# Mutating a nanobody against a secreted protein from Puccinia striiformis

The target is a secreted protein from Puccinia striiformis, or possibly one domain of it: MNFSSFSMMLILGLIHCGATYARFPCNNPAYPGPHQATCSRPMKPSDFDPDFPPKKRERWMKSMSIVAPAKPSGGHLTCEHVSIDGHPSEKDKCCKFPKPLEAGNHDNYFNSILATLCYNA

The starting nanobody, numbered sequentially rather than by an antibody scheme, was: QVQLVESGGGLVQAGGSLRLSCGASGTGSNIDVMGWYRQASGKQRELVASISDDGTTRYADSVKGRFTISRDNAKNTVYLQMNSLKPEDTAVYYCKAYLETEMTLSKYWGQGTQVTVSS

Structure prediction before any mutation:
């Protein structure tokens, strides 16, 4: 009830607020160098224009994901409430792309390539 | 860096013809689908014609029989032959290409070329 009780409540409050809120640092020491905070989801049929052949569409949907930069929120980066071309983000990744993703844009990558460029956040 | 450059637009009388060209430059990439879209003032961009790497073509119903799409893979160039032009064909025409690399499938747009058909 004294100082110890107050310190425990403060520590728990900071841990719950800091740990559970959209913190997305790409600073894992097992993966050195700068990584970009990245949101991803699988490709969907709506990601293809009408001129794209149906057979190629099916193949690409099974093997590709669409990625976008995490957005700023309260001094942190987050994928919470991020929508990529009309569909919610599904995975948080830390990626080392050959060319960094530009804010407000999205790109696609083969899943096998993402596995080599990224680690899960 | 991939760049698409359109040419061949201009002013033409109804019933006339134009030939649009779009050259792709950059990393000698595999171009899966090339095509043409158009956007009339105040309207949404719409597909006009496309051609895939296997030669499969698609046309909007409004241009079938009048327009012909073709490609020259050696030059990475797509062409749109537009015959029997009508005032409703007036629009900015945009070249589009899908390119596959080892890492990505990327979509590129040209800057557009104006086609104006007078009555």
């Amino acid at each position: 009830m004294n100082f110890s009780s107050f310190s425990m409540m403060l520590i728990l409050g900071l841990i719950h607020c800091g740990a559970t809120y959209a913190r997305f640092p790409c600073n894992n020491p097992a993966y050195p160098g700068p990584h970009q905070a990245t949101c991803s989801r699988p490709m969907k049929p709506s990601d293809f224009d009408p001129d794209f052949p149906p057979k190629k569409r099916e193949r690409w949907m099974k093997s590709m994901s669409i990625v976008a930069p995490a957005k700023p929120s309260g001094g942190h980066l987050t994928c919470e409430h991020v929508s990529i071309d009309g569909h919610p983000s599904e995975k948080d990744k830390c990626c080392k792309f050959p060319k960094p993703l530009e804010a407000g844009n999205h790109d696609n990558y083969f899943n096998s390539i993402l596995a080599t460029l990224c680690y899960n956040a | 860096q991939v760049q698409l450059v359109e040419s061949g637009g201009g002013l033409v009388q109804a019933g006339g013809s134009l030939r649009l060209s779009c050259g792709a430059s950059g990393t000698g990439s595999n171009i899966d689908v090339m095509g043409w879209y158009r956007q009339a003032s105040g309207k949404q961009r719409e597909l006009v014609a496309s051609i895939s790497d296997d030669g499969t073509t698609r046309y909007a119903d409004s241009v079938k029989g009048r327009f012909t799409i073709s490609r020259d893979n050696a030059k990475n160039t797509v062409y749109l032959q537009m015959n029997s032009l009508k005032p409703e064909d007036t629009a900015v025409y945009y070249c589009k290409a899908y390119l596959e690399t080892e890492m990505t499938l990327s979509k590129y747009w040209g800057q557009g070329t104006q086609v104006t058909v007078s009555s």

All structures and outcomes below were computed rather than measured, and real binding may differ.

## Step 1: Ser50Thr + Thr104Val + Leu105Tyr

Predicted affinity was lower than for the starting design. Originally, the nanobody's Ser50 in CDR2 lay against target Asp51. In CDR3, Thr104 touched target Asn108 and Tyr109, while Leu105 met target Phe52, Trp60 and Met64. The triple mutant could not be placed reliably, so no single mutation could be blamed. The starting design remained the current lead.

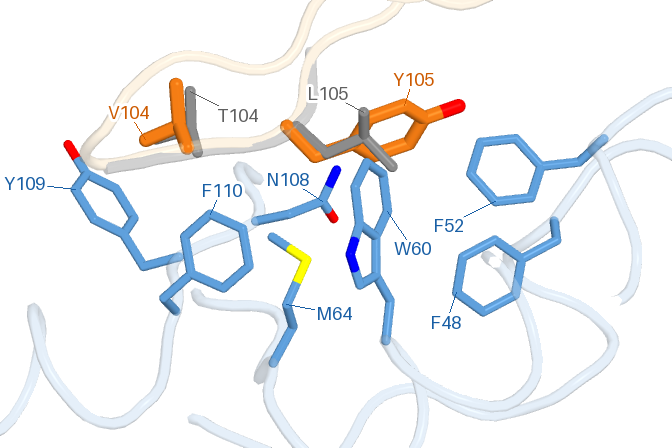
Leu105Tyr and Thr104Val near target Trp60, Met64 and Tyr109, with old side chains gray, new ones orange and target residues blue. Throughout, dashed lines are the polar contacts of just the one model drawn; only those that persist from model to model count as bonds in the text.

## Step 2: Ser52Ala

Predicted affinity was essentially unchanged. This CDR2 serine only grazed target Pro53, and alanine brushed Pro53 and Lys56, so the hydroxyl probably contributed little. The nanobody's Asp32 and Glu100 gained contacts with target Trp60 without evident benefit, and the serine was kept.

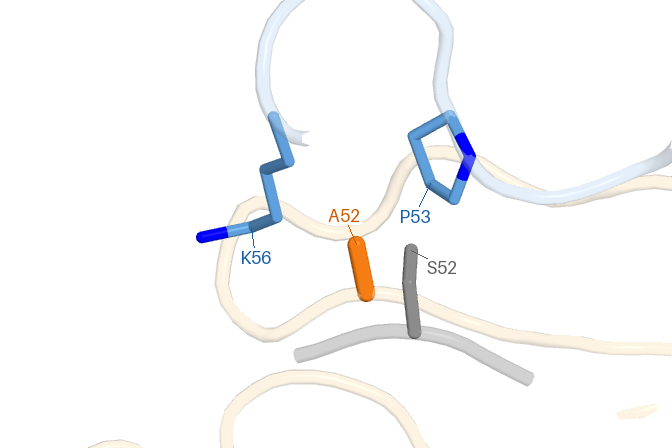
Ser52Ala beside target Pro53 and Lys56.

## Step 3: Leu105Gly

This mutation was predicted to improve binding greatly, and it became the current lead. Glycine gave up leucine's hydrophobic contacts with target Phe52, Trp60 and Met64. It kept the hydrogen bond from its backbone to target Asn108 and added another joining the two main chains. Elsewhere, the nanobody's Glu100 gained a hydrogen bond to Trp60 and Arg58 reached target Asp51, while Thr104 lost touch with Asn108.

Glycine allows backbone angles that other residues disfavor. That freedom may have let CDR3 pair more closely with the target's strand, outweighing the lost packing.

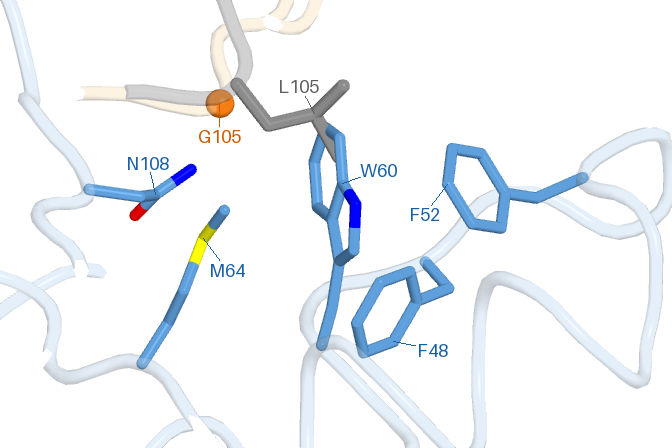
Leu105Gly near target Phe52, Trp60, Met64 and Asn108.

## Step 4: Asp32Tyr + Thr101Val + Lys107Arg

Predicted affinity fell sharply, and the mutations were discarded. In the current lead, Asp32 of CDR1 formed a salt bridge with target Lys56. In CDR3, Thr101 skimmed target Phe110 and Lys107 paired with target Asp49. Tyrosine would remove the first charge pair and add bulk, but with three changes and no dependable model of the complex, the cause stayed uncertain.

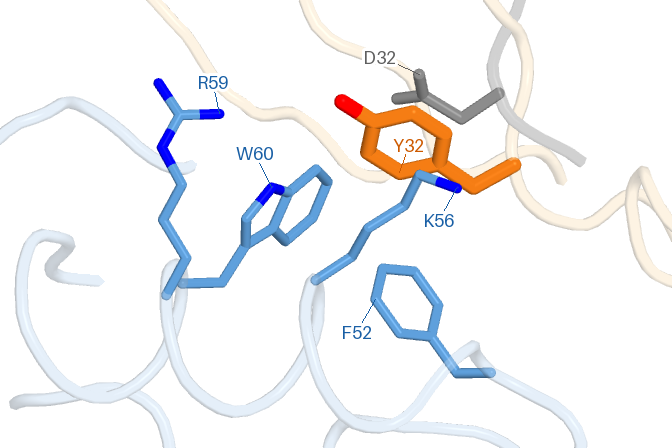
Asp32Tyr near target Lys56, Arg59 and Trp60.

## Step 5: Ser50Ala + Gly105Pro

The pair was predicted to impair binding severely and was dropped. No convincing bound arrangement emerged to replace the nanobody's Ser50 contact with target Asp51 or its Gly105 hydrogen bonds to target Asn108. Proline has a constrained backbone and no amide hydrogen, which plausibly hindered strand pairing, although the alanine may also have contributed.

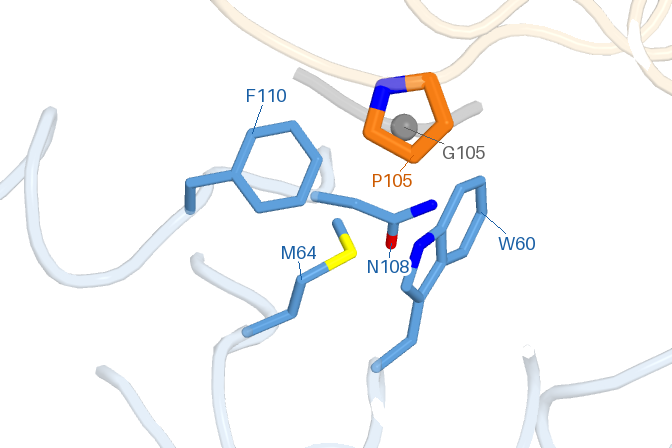
Gly105Pro near target Trp60, Asn108 and Phe110.

## Step 6: Lys107Arg

On its own, this mutation left predicted affinity about the same. Arginine preserved the salt bridge to target Asp49, suggesting that either long, positive side chain could serve. It was therefore unlikely to explain the loss in step 4 by itself. The current lead retained lysine.

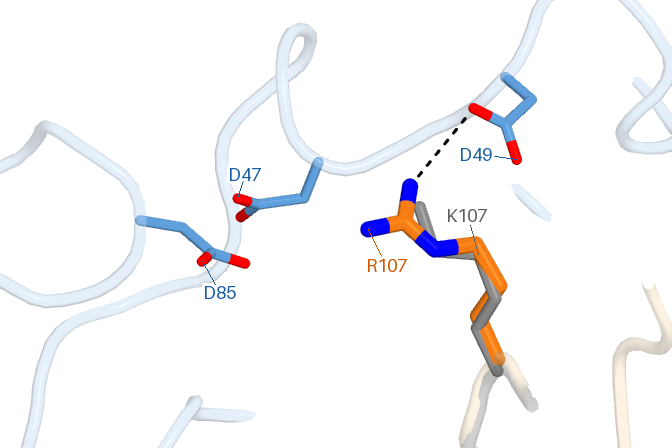
Lys107Arg beside target Asp47 and Asp49.

## Step 7: Thr104Gln + Gly105Arg

Predicted affinity was much lower, so the current lead stood. The nanobody's Thr104 had rested against target Tyr109, next to the backbone link between Gly105 and target Asn108. With two longer side chains here, the model found no trustworthy placement. Disturbed strand pairing was a reasonable explanation, but the two effects could not be separated.

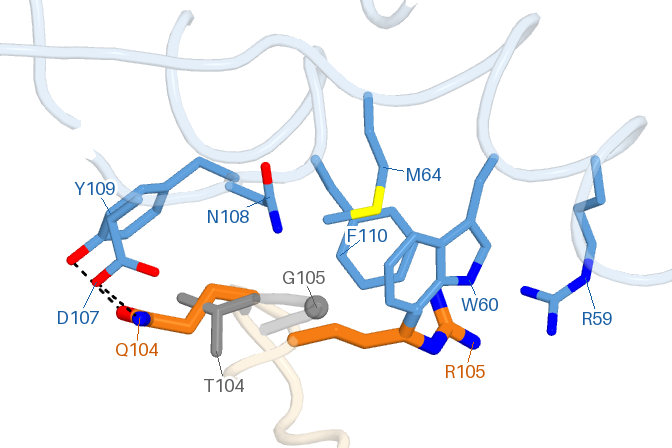
Gly105Arg and Thr104Gln near target Trp60, Asn108 and Tyr109.

## Step 8: Gly105Ser

Even this small substitution was predicted to weaken binding drastically, and glycine stayed. The complex that had held the hydrogen bonds to target Asn108 could no longer be modelled with confidence. Size alone was a poor explanation, since the larger leucine had supported an interface at the start. Serine may have sacrificed glycine's flexibility without supplying leucine's hydrophobic contacts in return.

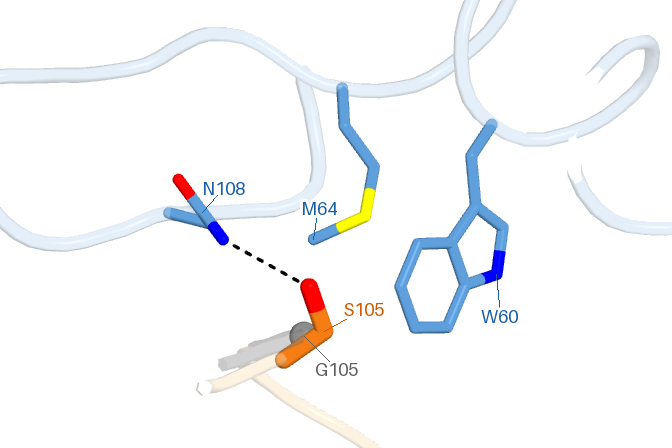
Gly105Ser near target Trp60, Met64 and Asn108.

## Step 9: Lys107His

Histidine lowered predicted affinity and was not adopted. The salt bridge to target Asp49 dwindled to a marginal contact. The nanobody's Asp53 also lost its bridge to target Lys56, although Lys96 packed more closely against Asp49. Histidine is shorter than lysine or arginine and mostly uncharged at neutral pH, which probably made it a poorer partner for the aspartate.

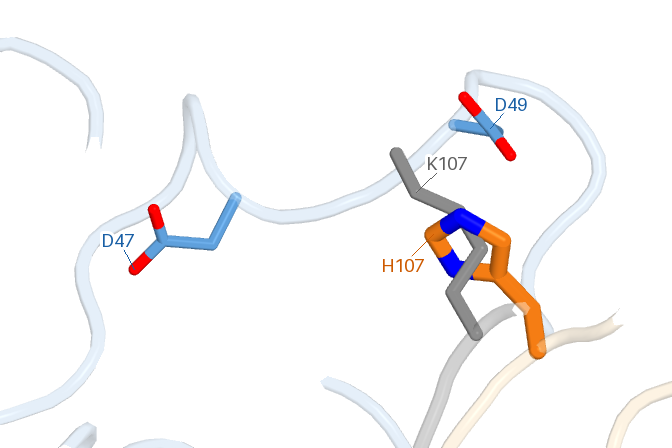
Lys107His beside target Asp47 and Asp49.

## Step 10: Ser50Leu + Lys96Gln + Gly105Arg

Together these were predicted to impair binding heavily, and none was kept. The nanobody's Lys96, in CDR3, had bridged target Asp49 and Asp51, a role that neutral glutamine could not fill. Leucine added bulk where Ser50 had met Asp51, and arginine displaced the glycine bonded to target Asn108. Any of these might have mattered, and the complex was too uncertain to distinguish them.

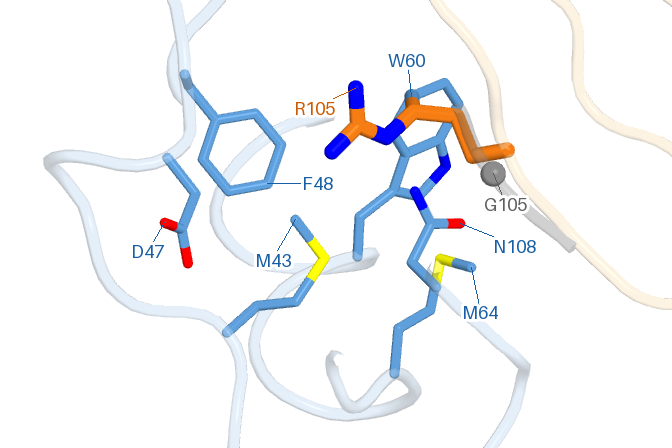
Gly105Arg near target Phe48, Trp60, Met64 and Asn108.

## Step 11: Tyr98Phe

Predicted affinity was higher, making this the current lead. The CDR3 tyrosine had hydrogen-bonded to target Asp49, including its backbone, and touched target Phe52 and Trp60. Phenylalanine lost those bonds but kept both aromatic neighbors and reached target Lys56.

Nearby, the nanobody's Tyr37 met target Pro50, and Lys107 settled against Asp49. Glu100 took over from Asp53 in bridging Lys56, while giving up its packing against Trp60. The tyrosine's hydrogen bonds were evidently dispensable, perhaps because two nanobody lysines already engaged Asp49.

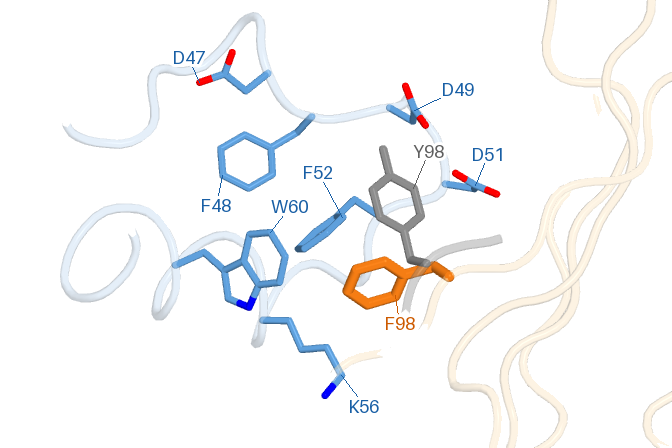
Tyr98Phe among target Asp49, Phe52, Lys56 and Trp60.

## Step 12: Arg58Lys + Leu99Val

The double mutation was predicted to improve binding and was carried forward. In CDR2, Arg58 had leaned on target Asp51, whereas lysine hydrogen-bonded to the backbone of target Pro50. Neither leucine nor valine at CDR3 position 99 made a persistent target contact, and the nanobody's Phe98 drew away from target Lys56. The new hydrogen bond offered one explanation, but an indirect effect of valine on the loop was also possible.

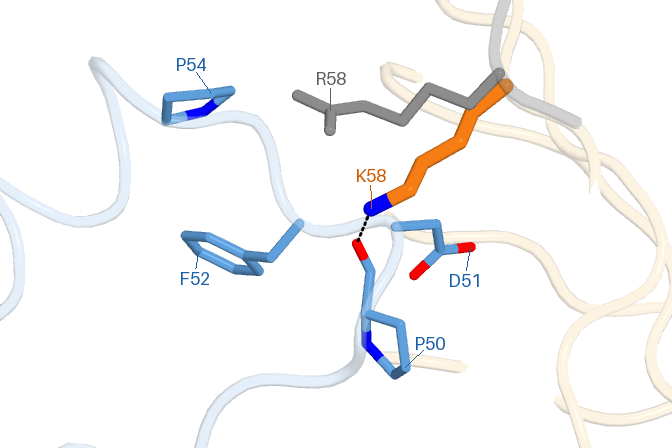
Arg58Lys near target Pro50 and Asp51.

## Step 13: Asp32Gln + Phe98Val + Val99Ala

Predicted affinity rose, and the triple mutant became the current lead. Gln32 stayed against target Lys56, exchanging a salt bridge for a hydrogen bond. Val98 maintained contact with target Phe52 and Trp60 despite its smaller size, and Ala99 lightly touched Trp60.

The nanobody's Val33 also reached Phe52, its framework Tyr37 bonded to the backbone of target Asp51, and Asp53 replaced Glu100 as the salt-bridge partner of Lys56. These shifts suggested a better overall fit, although this step alone could not apportion the gain.

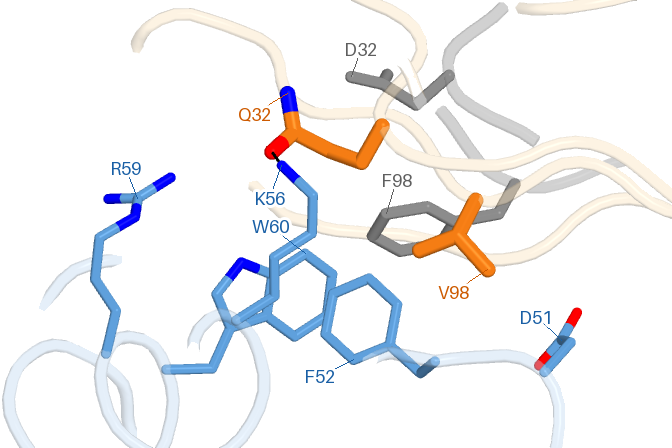
Phe98Val and Asp32Gln near target Phe52, Lys56 and Trp60.

## Step 14: Gln32Asn + Gly105Leu

Predicted affinity dropped steeply, and both mutations were rejected. The shorter Asn32 lost target Lys56 and touched target Trp60 instead. Leu105 contacted Trp60 and target Met64 while retaining both hydrogen bonds to target Asn108, but the nanobody's Val98 lost Trp60. The result agreed with the earlier preference for glycine, yet showed that those hydrogen bonds did not guarantee a favorable prediction. Either mutation could have driven the decline.

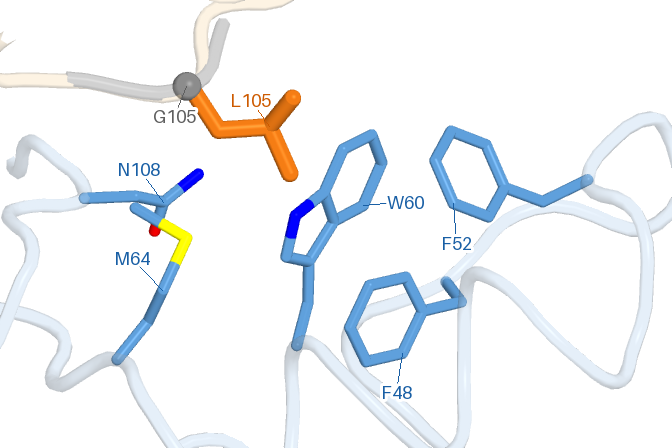
Gly105Leu near target Trp60, Met64 and Asn108.

## Step 15: Gln32Asp

Restoring the original aspartate was predicted to impair binding markedly, so glutamine remained. The salt bridge to target Lys56 returned, but three other contacts vanished: nanobody Val33 with target Phe52, Tyr37 with the backbone of target Asp51, and Leu47 with target Pro50.

This reversal isolated the value of Gln32 in the current lead. Its longer, neutral side chain may have reached Lys56 while letting the neighboring residues sit well against the target's loop.

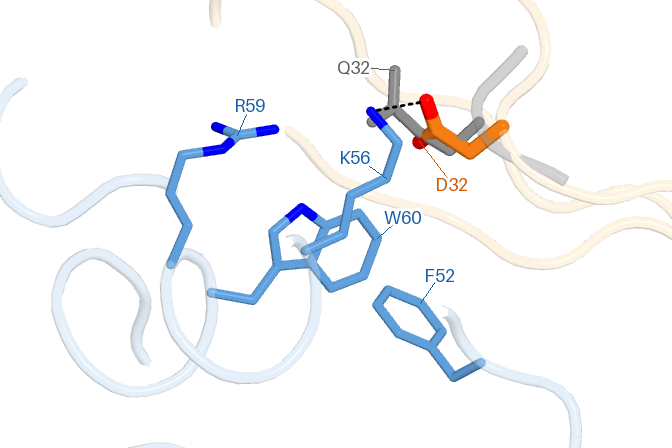
Gln32Asp near target Phe52, Lys56 and Trp60.

## Step 16: Lys58Asn + Val98Thr

These mutations made little difference to predicted affinity, and the current lead was retained. Asn58 reproduced lysine's hydrogen bond to the backbone of target Pro50. Thr98, similar in shape to valine, still touched target Phe52 and Trp60. Position 58 therefore seemed not to require a charge, and position 98 appeared to tolerate a small polar group.

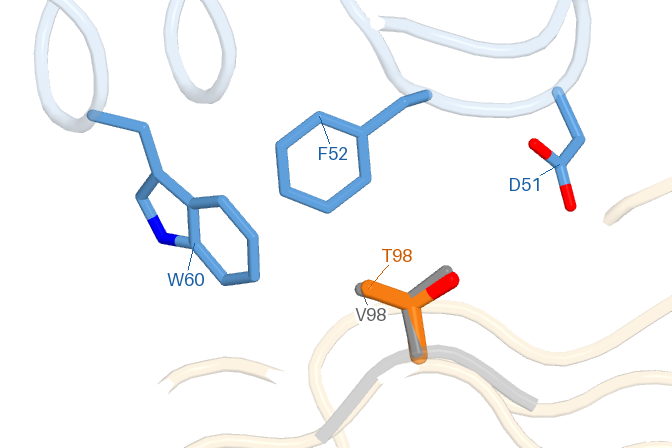
Val98Thr beside target Phe52 and Trp60.

## Step 17: Glu100Trp

Predicted affinity was far lower with tryptophan, which was not kept. The CDR3 glutamate had formed a salt bridge with target Arg59, hydrogen-bonded to target Trp60, and lain against Trp60 and target Phe110. The mutant yielded no credible complex. Despite the aromatic surroundings, a bulky, uncharged ring probably could not replace glutamate's polar interactions.

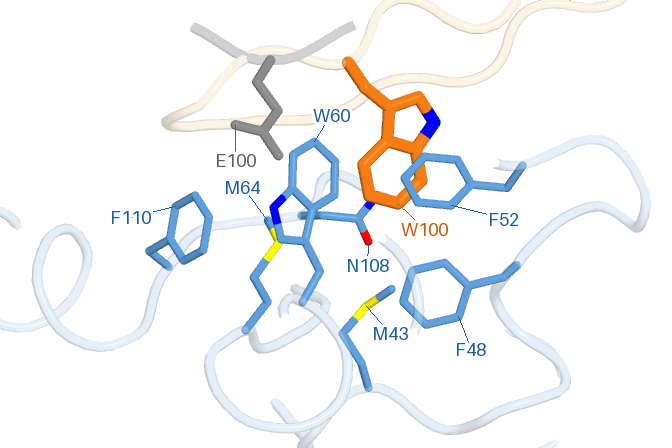
Glu100Trp near target Phe52, Trp60 and Phe110.

## What the predictions favor for this target

The best design came from step 13 and differed from the start by Asp32Gln + Arg58Lys + Tyr98Val + Leu99Ala + Leu105Gly. Its interface was modelled confidently, and its predicted affinity was much higher than the starting nanobody's.

Its sequence was: QVQLVESGGGLVQAGGSLRLSCGASGTGSNIQVMGWYRQASGKQRELVASISDDGTTKYADSVKGRFTISRDNAKNTVYLQMNSLKPEDTAVYYCKAVAETEMTGSKYWGQGTQVTVSS

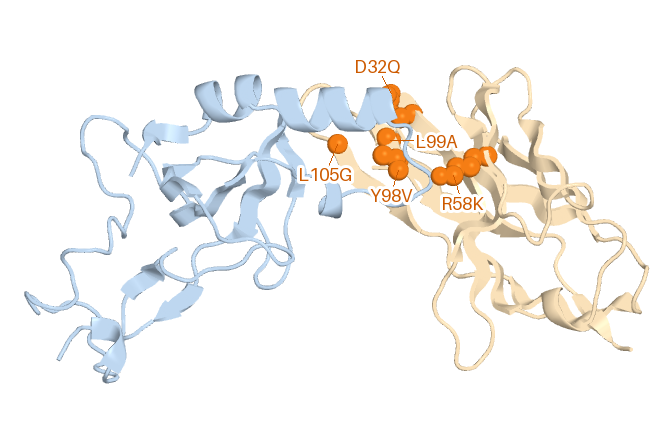
The final complex, with the target pale blue, the nanobody pale orange and the side chains that differ from the start as orange spheres.

Along the target's strand at Asn108 to Phe110, the predictions favored backbone pairing with nanobody Met103 and Gly105. Met103 also supplied hydrophobic contact with target Pro98, Tyr109 and Ile113, though it was never varied. Glycine was the preferred residue at 105, and every design that replaced it fared much worse.

At the target's acidic loop, the models favored positive side chains: nanobody Lys96 for Asp49 and Asp51, and lysine or arginine at 107 for Asp49. Nanobody Val33, Tyr37, Leu47 and Ser50 surrounded Asp51, while lysine or asparagine at 58 bonded to the backbone of target Pro50.

At the target's helix, the preferred arrangement placed nanobody Gln32 and Asp53 against Lys56, and Glu100 against Arg59 and Trp60. Nanobody position 98 needed no aromatic ring to contact target Phe52 and Trp60, as valine or threonine sufficed.

The clearest choices to avoid, according to the predictions, were serine or leucine at nanobody position 105, histidine at 107, tryptophan at 100 and, in the final background, aspartate at 32.